Fitting a Nanobody to a YjcQ Family Protein

A surface that mixes charged and oily groups poses a double problem: a binder must cover the nonpolar side chains without stranding a charge away from water or a partner. The site studied here, on a YjcQ family protein from Bacillota, was such a surface, with a hydrophobic strand near a glutamate and a lysine. The binder was a nanobody, numbered sequentially along its chain rather than by an antibody convention.

Target sequence: MNRKRAMYALLREIERGNEPTFKDFGLTNEMFGEIVELAMNEKLIADAIVKRAGCGNKVIYVILSNAKITMRGLDYLEENSALKKAYKGVKEIISWIH

Starting nanobody: QVQLQESGGGLVQAGGSLRLSCAASGTISSFFATGWYRQAPGKEREFVATIITGGYTDYADSVKGRFTISRDNAKNTVYLQMNSLKPEDTAVYYCAVGDNYLGEKSQRADYWGQGTQVTVSS

Folding the sequences together gives this model.
Amino acid sequence: MNRKRAMYALLREIERGNEPTFKDFGLTNEMFGEIVELAMNEKLIADAIVKRAGCGNKVIYVILSNAKITMRGLDYLEENSALKKAYKGVKEIISWIH
Amino acid sequence: QVQLQESGGGLVQAGGSLRLSCAASGTISSFFATGWYRQAPGKEREFVATIITGGYTDYADSVKGRFTISRDNAKNTVYLQMNSLKPEDTAVYYCAVGDNYLGEKSQRADYWGQGTQVTVSS
């Protein structure tokens, strides 16, 4: 899985006001949660929720309903503008990142 | 194209029990989340209960300890067991499924049922 392309797709969809799911990415809930957490930790997005619980501290769910792109997230999209032409939208994420 | 059909609603005296069922035309277990919501006249639709892949469940504070959500994959059905019913539980109950989490702060379902009326008399 191409992590840079996955991050770009996540940020672009959040910037567009969309709420993509782990299935849109062809990822497990755990792998999707890790990408969302990375975006949060790098302050590329804000107000996402990644719930972890239980033995092993596994991802239970991800909520993007209030997620917002930050100024750093917009800078990320601009700095990776070469990906803009390659990224075709949510229906193409799976083929693009795998 | 998934169609959801709720059943099991009706009139019951306070303190009684009902079990709601939600049957799907597609495979209900293929969705990440199944939730129950309810809407009383003049009020906004509110979260009741959810169950997700892996068996995690959650409930609105107002129903905790009285309601239990469960799933029967063999019957392609999700249930809401409602015990110790109160007049305040009177509403149309809707089931919903989706690949997003369904909960109190997240209600973007892919499909909604038509609803079943539950009326609790004092």

All structures and outcomes below came from computational prediction, and none from experiment. Each variant was built on the baseline, the best design up to that point, and compared with it.

The first variant carried Asp99→Gln in the nanobody's CDR3 loop. Asp99 lay against the target's Thr21 and formed a salt bridge with its Lys23. In the prediction, the mutant looked like a long step backward and was discarded. It could not be placed reliably on the target, plausibly because a neutral amide cannot balance the lysine's charge.

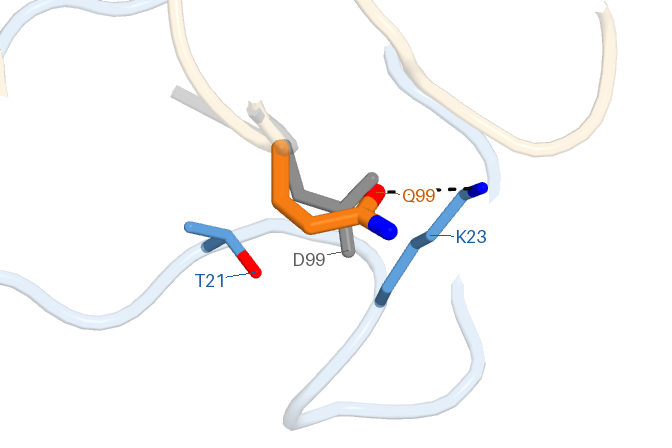
Asp99→Gln beside target Thr21 and Lys23, with the old side chain in gray, the new one in orange and target residues in blue. Throughout, dashed lines are the polar contacts of just the one model drawn; the text follows the consensus of the predictions, so the two can differ.

Arg108→Asp changed a CDR3 residue that rested against Glu19, in a target loop, and formed a salt bridge with it. With this mutation, binding was predicted to weaken sharply. No trustworthy complex emerged; an attractive pair had probably become two carboxylates that repelled each other.

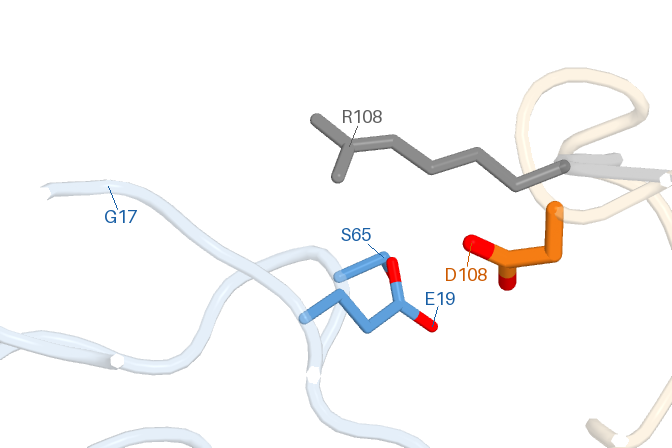
Arg108→Asp, overlaid on the earlier pose, with target Gly17, Glu19 and Ser65.

Thr34→Ser removed a methyl group from a CDR1 residue with no consistent hold on the target. Binding would probably be improved, according to the model, and this variant became the baseline. Ser34 also stayed clear of the target, so the contacts did not explain the gain.

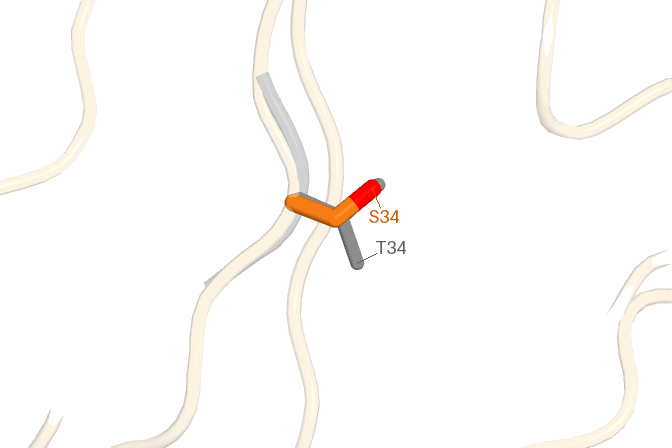
Thr34→Ser, with no target residue near enough to draw.

Tyr56→Ile altered CDR2, where the tyrosine lay against Ile60 and Tyr61 of the target's strand. This mutant appeared far poorer in the calculation, and its position on the target was uncertain. Isoleucine is hydrophobic, but its short, branched shape may have been unable to replace a broad ring.

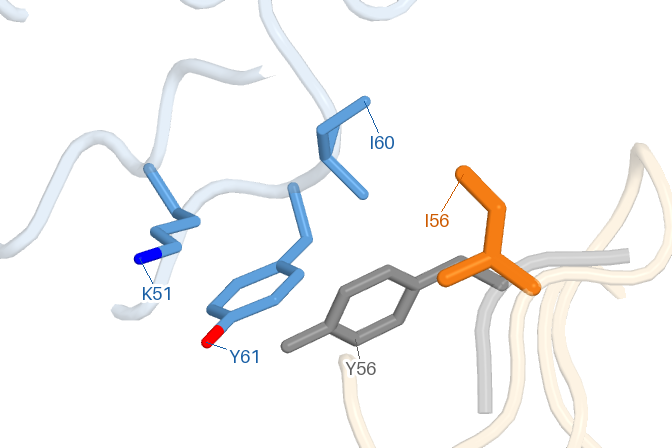
Tyr56→Ile near target Lys51, Ile60 and Tyr61.

Tyr101→Leu replaced the CDR3 ring that covered the target's Tyr61 and Ile63. Predicted binding fell steeply, and no dependable arrangement was found. Here too, nonpolar character alone seemed insufficient.

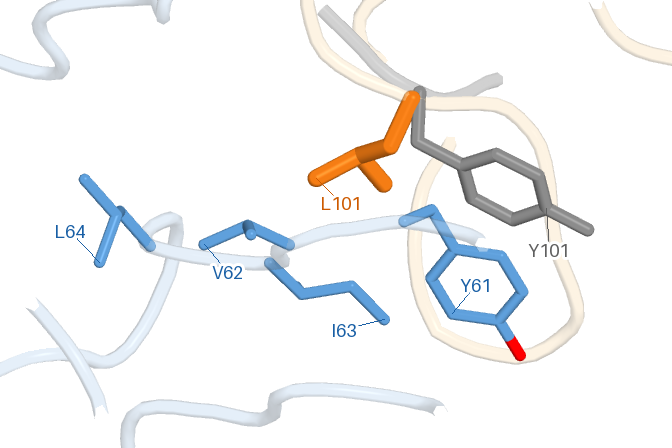
Tyr101→Leu beside target Tyr61, Val62, Ile63 and Leu64.

Arg108→Asn put a neutral residue in place of the salt-bridge partner of target Glu19. The model suggested that binding would be badly compromised, and it offered no reliable complex. Since asparagine brings no repelling charge, losing the arginine was apparently costly in itself.

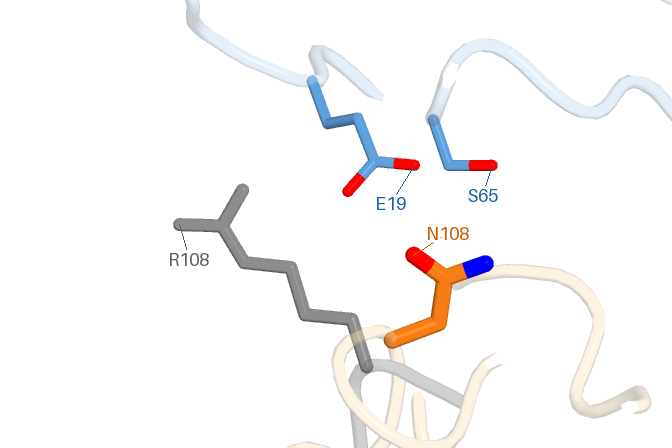
Arg108→Asn, overlaid on the earlier pose, with target Glu19 and Ser65.

Phe31→Tyr added a hydroxyl to a CDR1 ring that only grazed the target's Lys23. The computed result looked like a wash, and Phe31 was retained. Tyrosine made the same glancing contact, its hydroxyl apparently finding nothing useful to do.

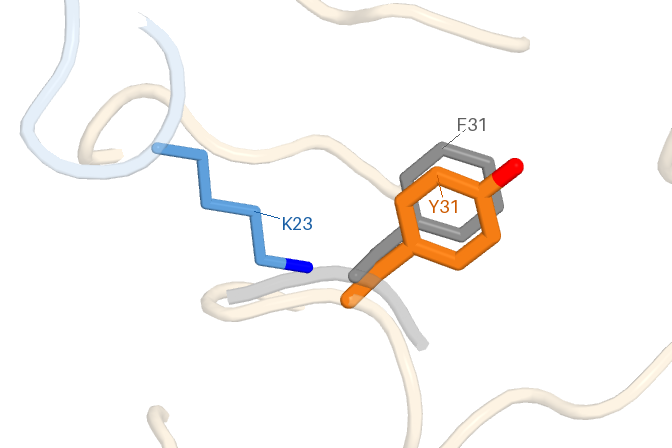
Phe31→Tyr near target Lys23.

The next variant combined Ala33→Ser in CDR1 with Asn100→Arg, Gly103→His and Lys105→Ser in CDR3. Ala33 and Gly103 had no regular target contacts, Asn100 brushed the target's Glu19 and Thr21, and Lys105 made a backbone hydrogen bond to its Ser65. Together the mutations were predicted to improve binding, and all four entered the baseline.

Arg100 settled against Glu19 and Thr21 and hydrogen-bonded to the Glu19 backbone, while His103 met the target's Ile63. Ser33 stayed off the target, Ser105 merely skimmed Ser65, and the nanobody's Ser106 lost its packing against Ile63. The longer side chains at 100 and 103 may have outweighed these losses, but no mutation could be credited individually.

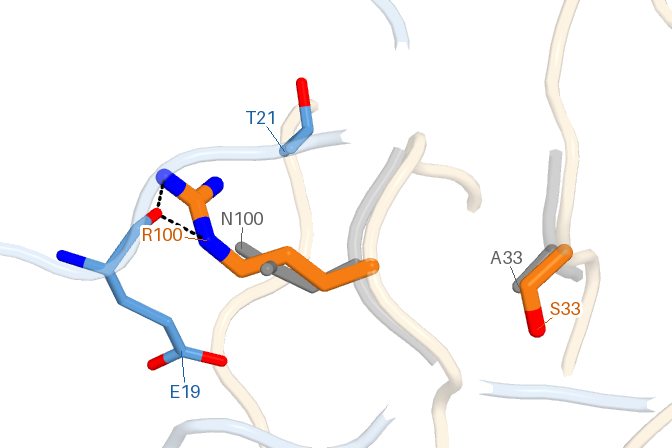
Asn100→Arg and Ala33→Ser, with target Glu19 and Thr21.

Leu102→Phe enlarged a CDR3 residue that had no persistent contact with the target. The model indicated that binding would probably be strengthened, and the mutation was carried forward. Phe102 did not engage the target either, but the neighboring His103 gained a hydrogen bond to target Ser65. The ring may have acted indirectly, by adjusting the shape of the loop.

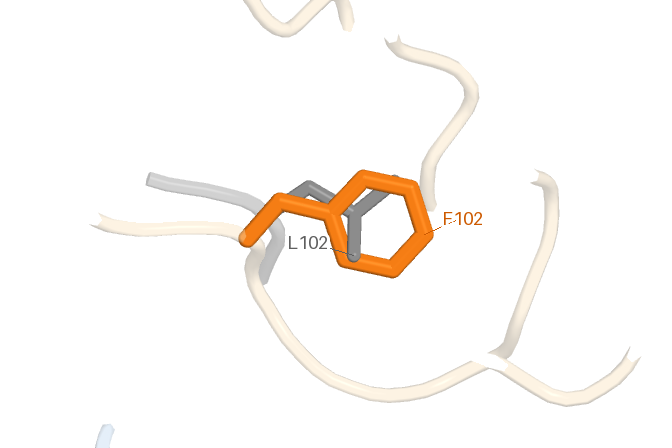
Leu102→Phe, with no target residue close enough to show.

Tyr101→Asp introduced a small acid where the ring had lain across target Tyr61 and Ile63. As modelled, this was a severe setback, with no credible placement of the binder. Aspartate probably covered too little of the patch, and a charge is expensive to bury against nonpolar groups.

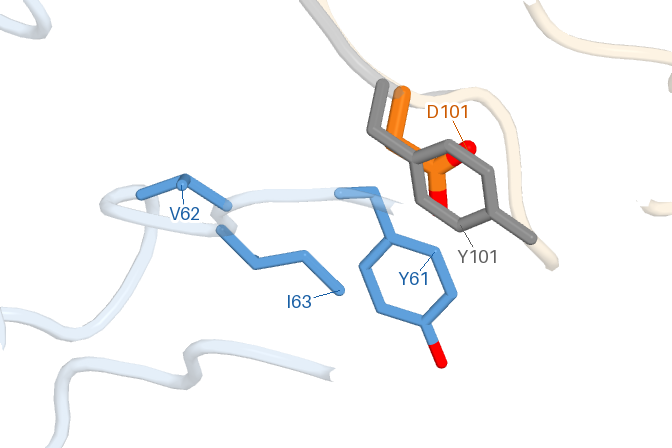
Tyr101→Asp with target Tyr61, Val62 and Ile63.

Another variant joined Asp99→Glu, Tyr101→Phe, Ser105→Asn and Ser106→Leu, all in CDR3. Asp99 met the target's Thr21 and Lys23, and Tyr101 its Tyr61 and Ile63. Ser105 lightly touched target Asn66, as Ser106 did Glu19 and Ser65. Binding was expected to weaken greatly with this set, and the complex was left unresolved. Keeping a charge at 99 and a ring at 101 was thus no guarantee, although the bulkier replacements for the serines could also have been responsible.

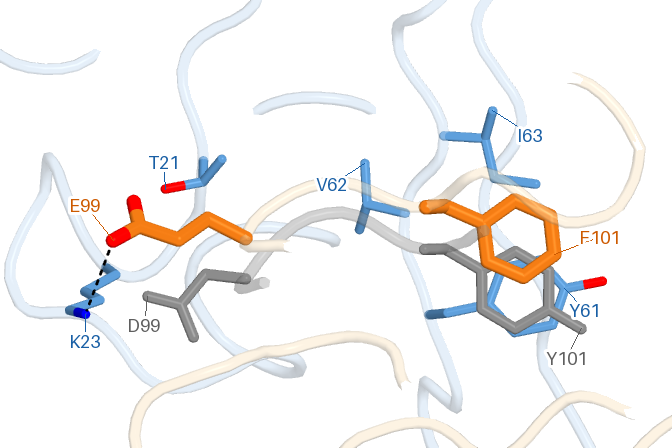
Asp99→Glu and Tyr101→Phe, with target Thr21, Lys23, Tyr61, Val62 and Ile63.

Phe31→Asp, Tyr56→Met, Tyr101→Gln and Arg108→Asp were then made together. Phe31 sat at the fringe of target Lys23, the tyrosines covered the target's strand, and Arg108 paired with its Glu19. By the model's estimate, binding would be heavily impaired, and no convincing pose remained. Arg108→Asp had been very damaging alone, so this variant said little about the other mutations.

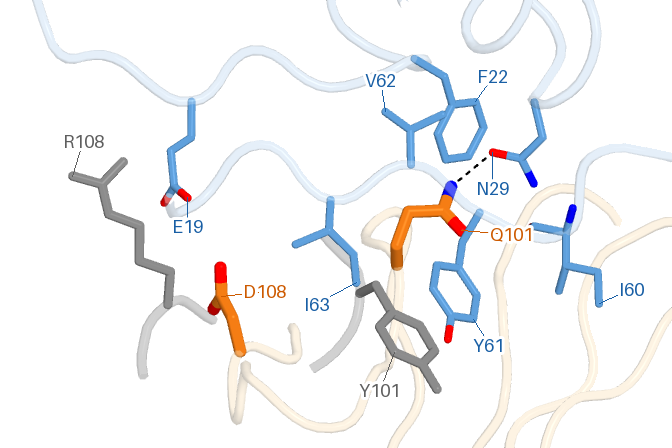
Tyr101→Gln and Arg108→Asp, with target Glu19, Phe22, Asn29 and Ile60 through Ile63.

Tyr56→Arg exchanged the ring against target Ile60 and Tyr61 for a long, flexible cation. The mutant looked much worse in the prediction and could not be docked with confidence. Like isoleucine, arginine may have failed to reproduce the ring's fit, and the target's nearby Lys51 might also have disfavored its charge.

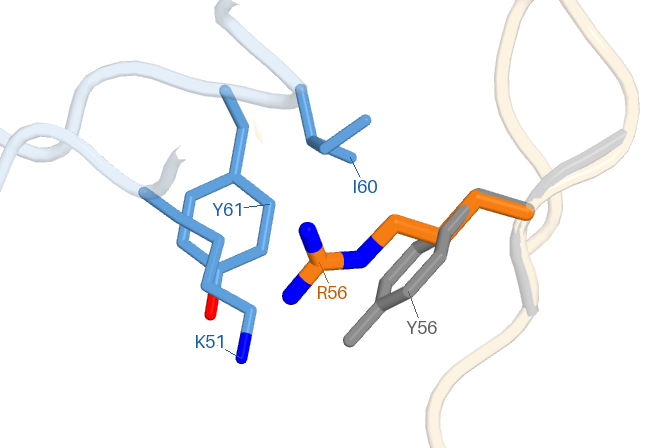
Tyr56→Arg, overlaid on the earlier pose, with target Lys51, Ile60 and Tyr61.

Arg108→Lys changed the side chain that both leaned on target Glu19 and paired with its charge. Binding was predicted to stay about the same, and the baseline kept arginine. Lysine gave up the close packing but preserved the salt bridge. Taken with the aspartate and asparagine variants, this suggested that a positive charge able to reach Glu19 mattered more than arginine's particular shape.

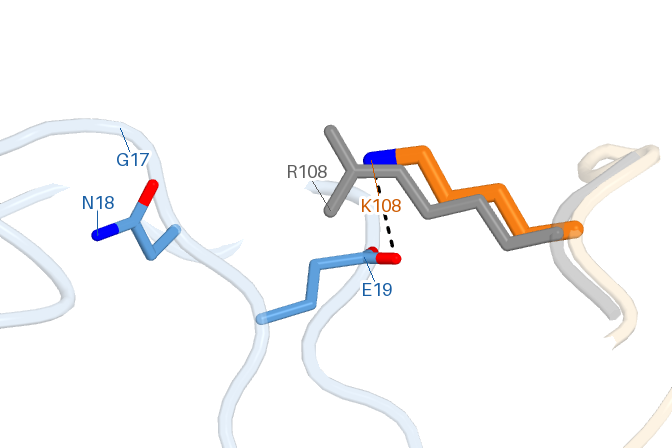
Arg108→Lys with target Gly17, Asn18 and Glu19.

Ser105→His placed a ring where serine had only brushed the target's Asn66. Computed binding was essentially untouched, so serine stayed. His105 made no lasting contact, as might be expected at the margin of an interface.

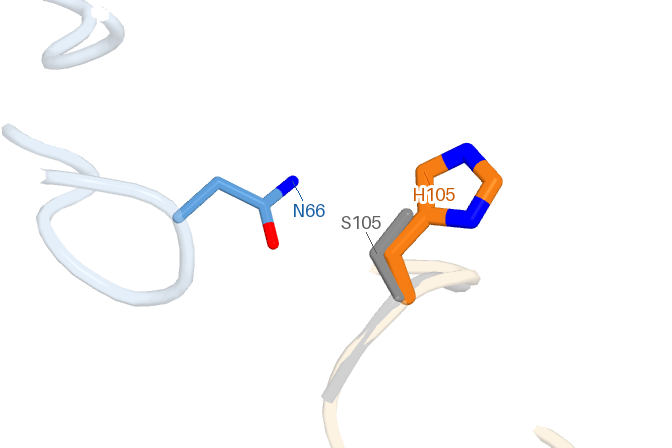
Ser105→His near target Asn66.

A further variant combined Ile52→Thr, Tyr56→Phe, Tyr101→Ile and Arg108→Gln. Ile52 in CDR2 rested on target Ile60, the tyrosines covered Ile60, Tyr61 and Ile63 between them, and Arg108 bridged to Glu19. In the model, the combination amounted to a major loss. Phe56 and Ile101 still met the same target residues, but Thr52 let go of Ile60, Gln108 hardly reached Glu19, and His103 lost its hydrogen bond to Ser65. The missing salt bridge was a likely contributor, though the effects could not be separated.

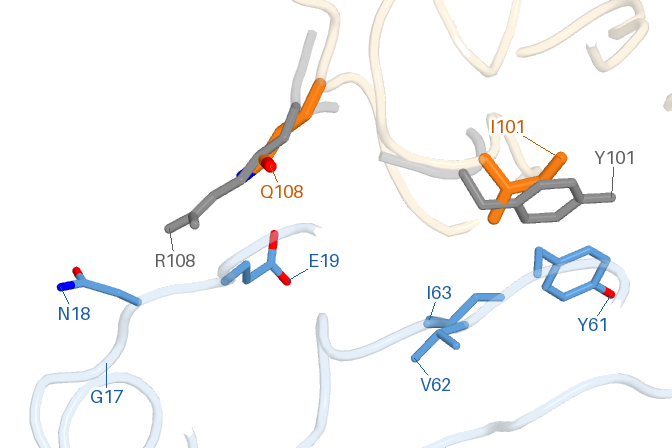
Tyr101→Ile and Arg108→Gln, with target Gly17 through Glu19 and Tyr61 through Ile63.

Tyr101→His offered a smaller, more polar ring in place of the one covering target Tyr61 and Ile63. Binding was predicted to weaken drastically. His101 still lay against both residues, so the contacts alone did not account for the drop. Tyrosine's larger face, or its hydroxyl, may have supplied a fit that histidine could not.

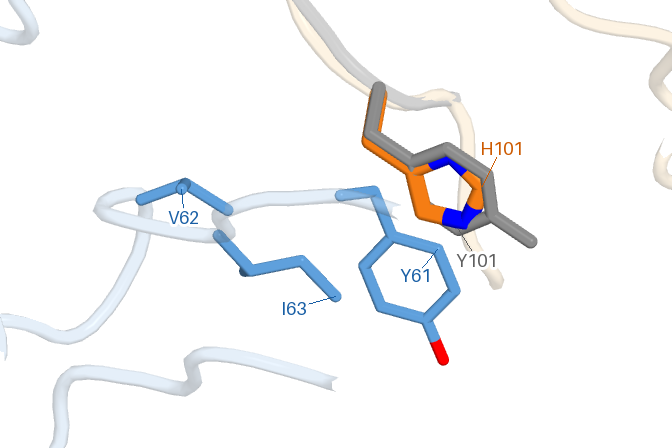
Tyr101→His beside target Tyr61, Val62 and Ile63.

The best design overall was therefore the baseline established by Leu102→Phe, which also carried Ala33→Ser, Thr34→Ser, Asn100→Arg, Gly103→His and Lys105→Ser. It was predicted to bind far better than the starting nanobody, and its interface was modelled with confidence.

Final nanobody: QVQLQESGGGLVQAGGSLRLSCAASGTISSFFSSGWYRQAPGKEREFVATIITGGYTDYADSVKGRFTISRDNAKNTVYLQMNSLKPEDTAVYYCAVGDRYFHESSQRADYWGQGTQVTVSS

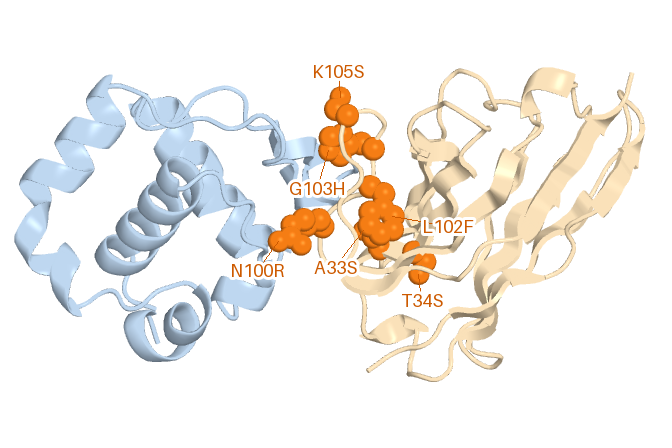
The final complex, with the target in pale blue, the nanobody in pale orange and side chains that differ from the start as orange spheres.

For this target, the predictions favored complementary charges combined with broad aromatic cover. The nanobody did best with aspartate at 99 facing target Lys23, arginine or lysine at 108 facing Glu19, and tyrosines at 56 and 101 over the strand bearing Ile60, Tyr61 and Ile63. Nanobody Ile52 added to that cover, Phe32 met target Phe22, Asn29 and Tyr61, and Ser30 made a backbone hydrogen bond to Lys23, although none of these was tested alone.

Around this core, the models favored the set of mutations that brought Arg100 to the target's Glu19 and Thr21 and His103 to its Ile63 and Ser65. They also favored Ser34 and Phe102, which made no consistent contact, while peripheral positions 31 and 105 tolerated tyrosine and histidine, respectively. They argued against neutralizing either salt bridge, placing an acid opposite Glu19, or trading the tyrosines for aliphatic, charged or smaller polar side chains.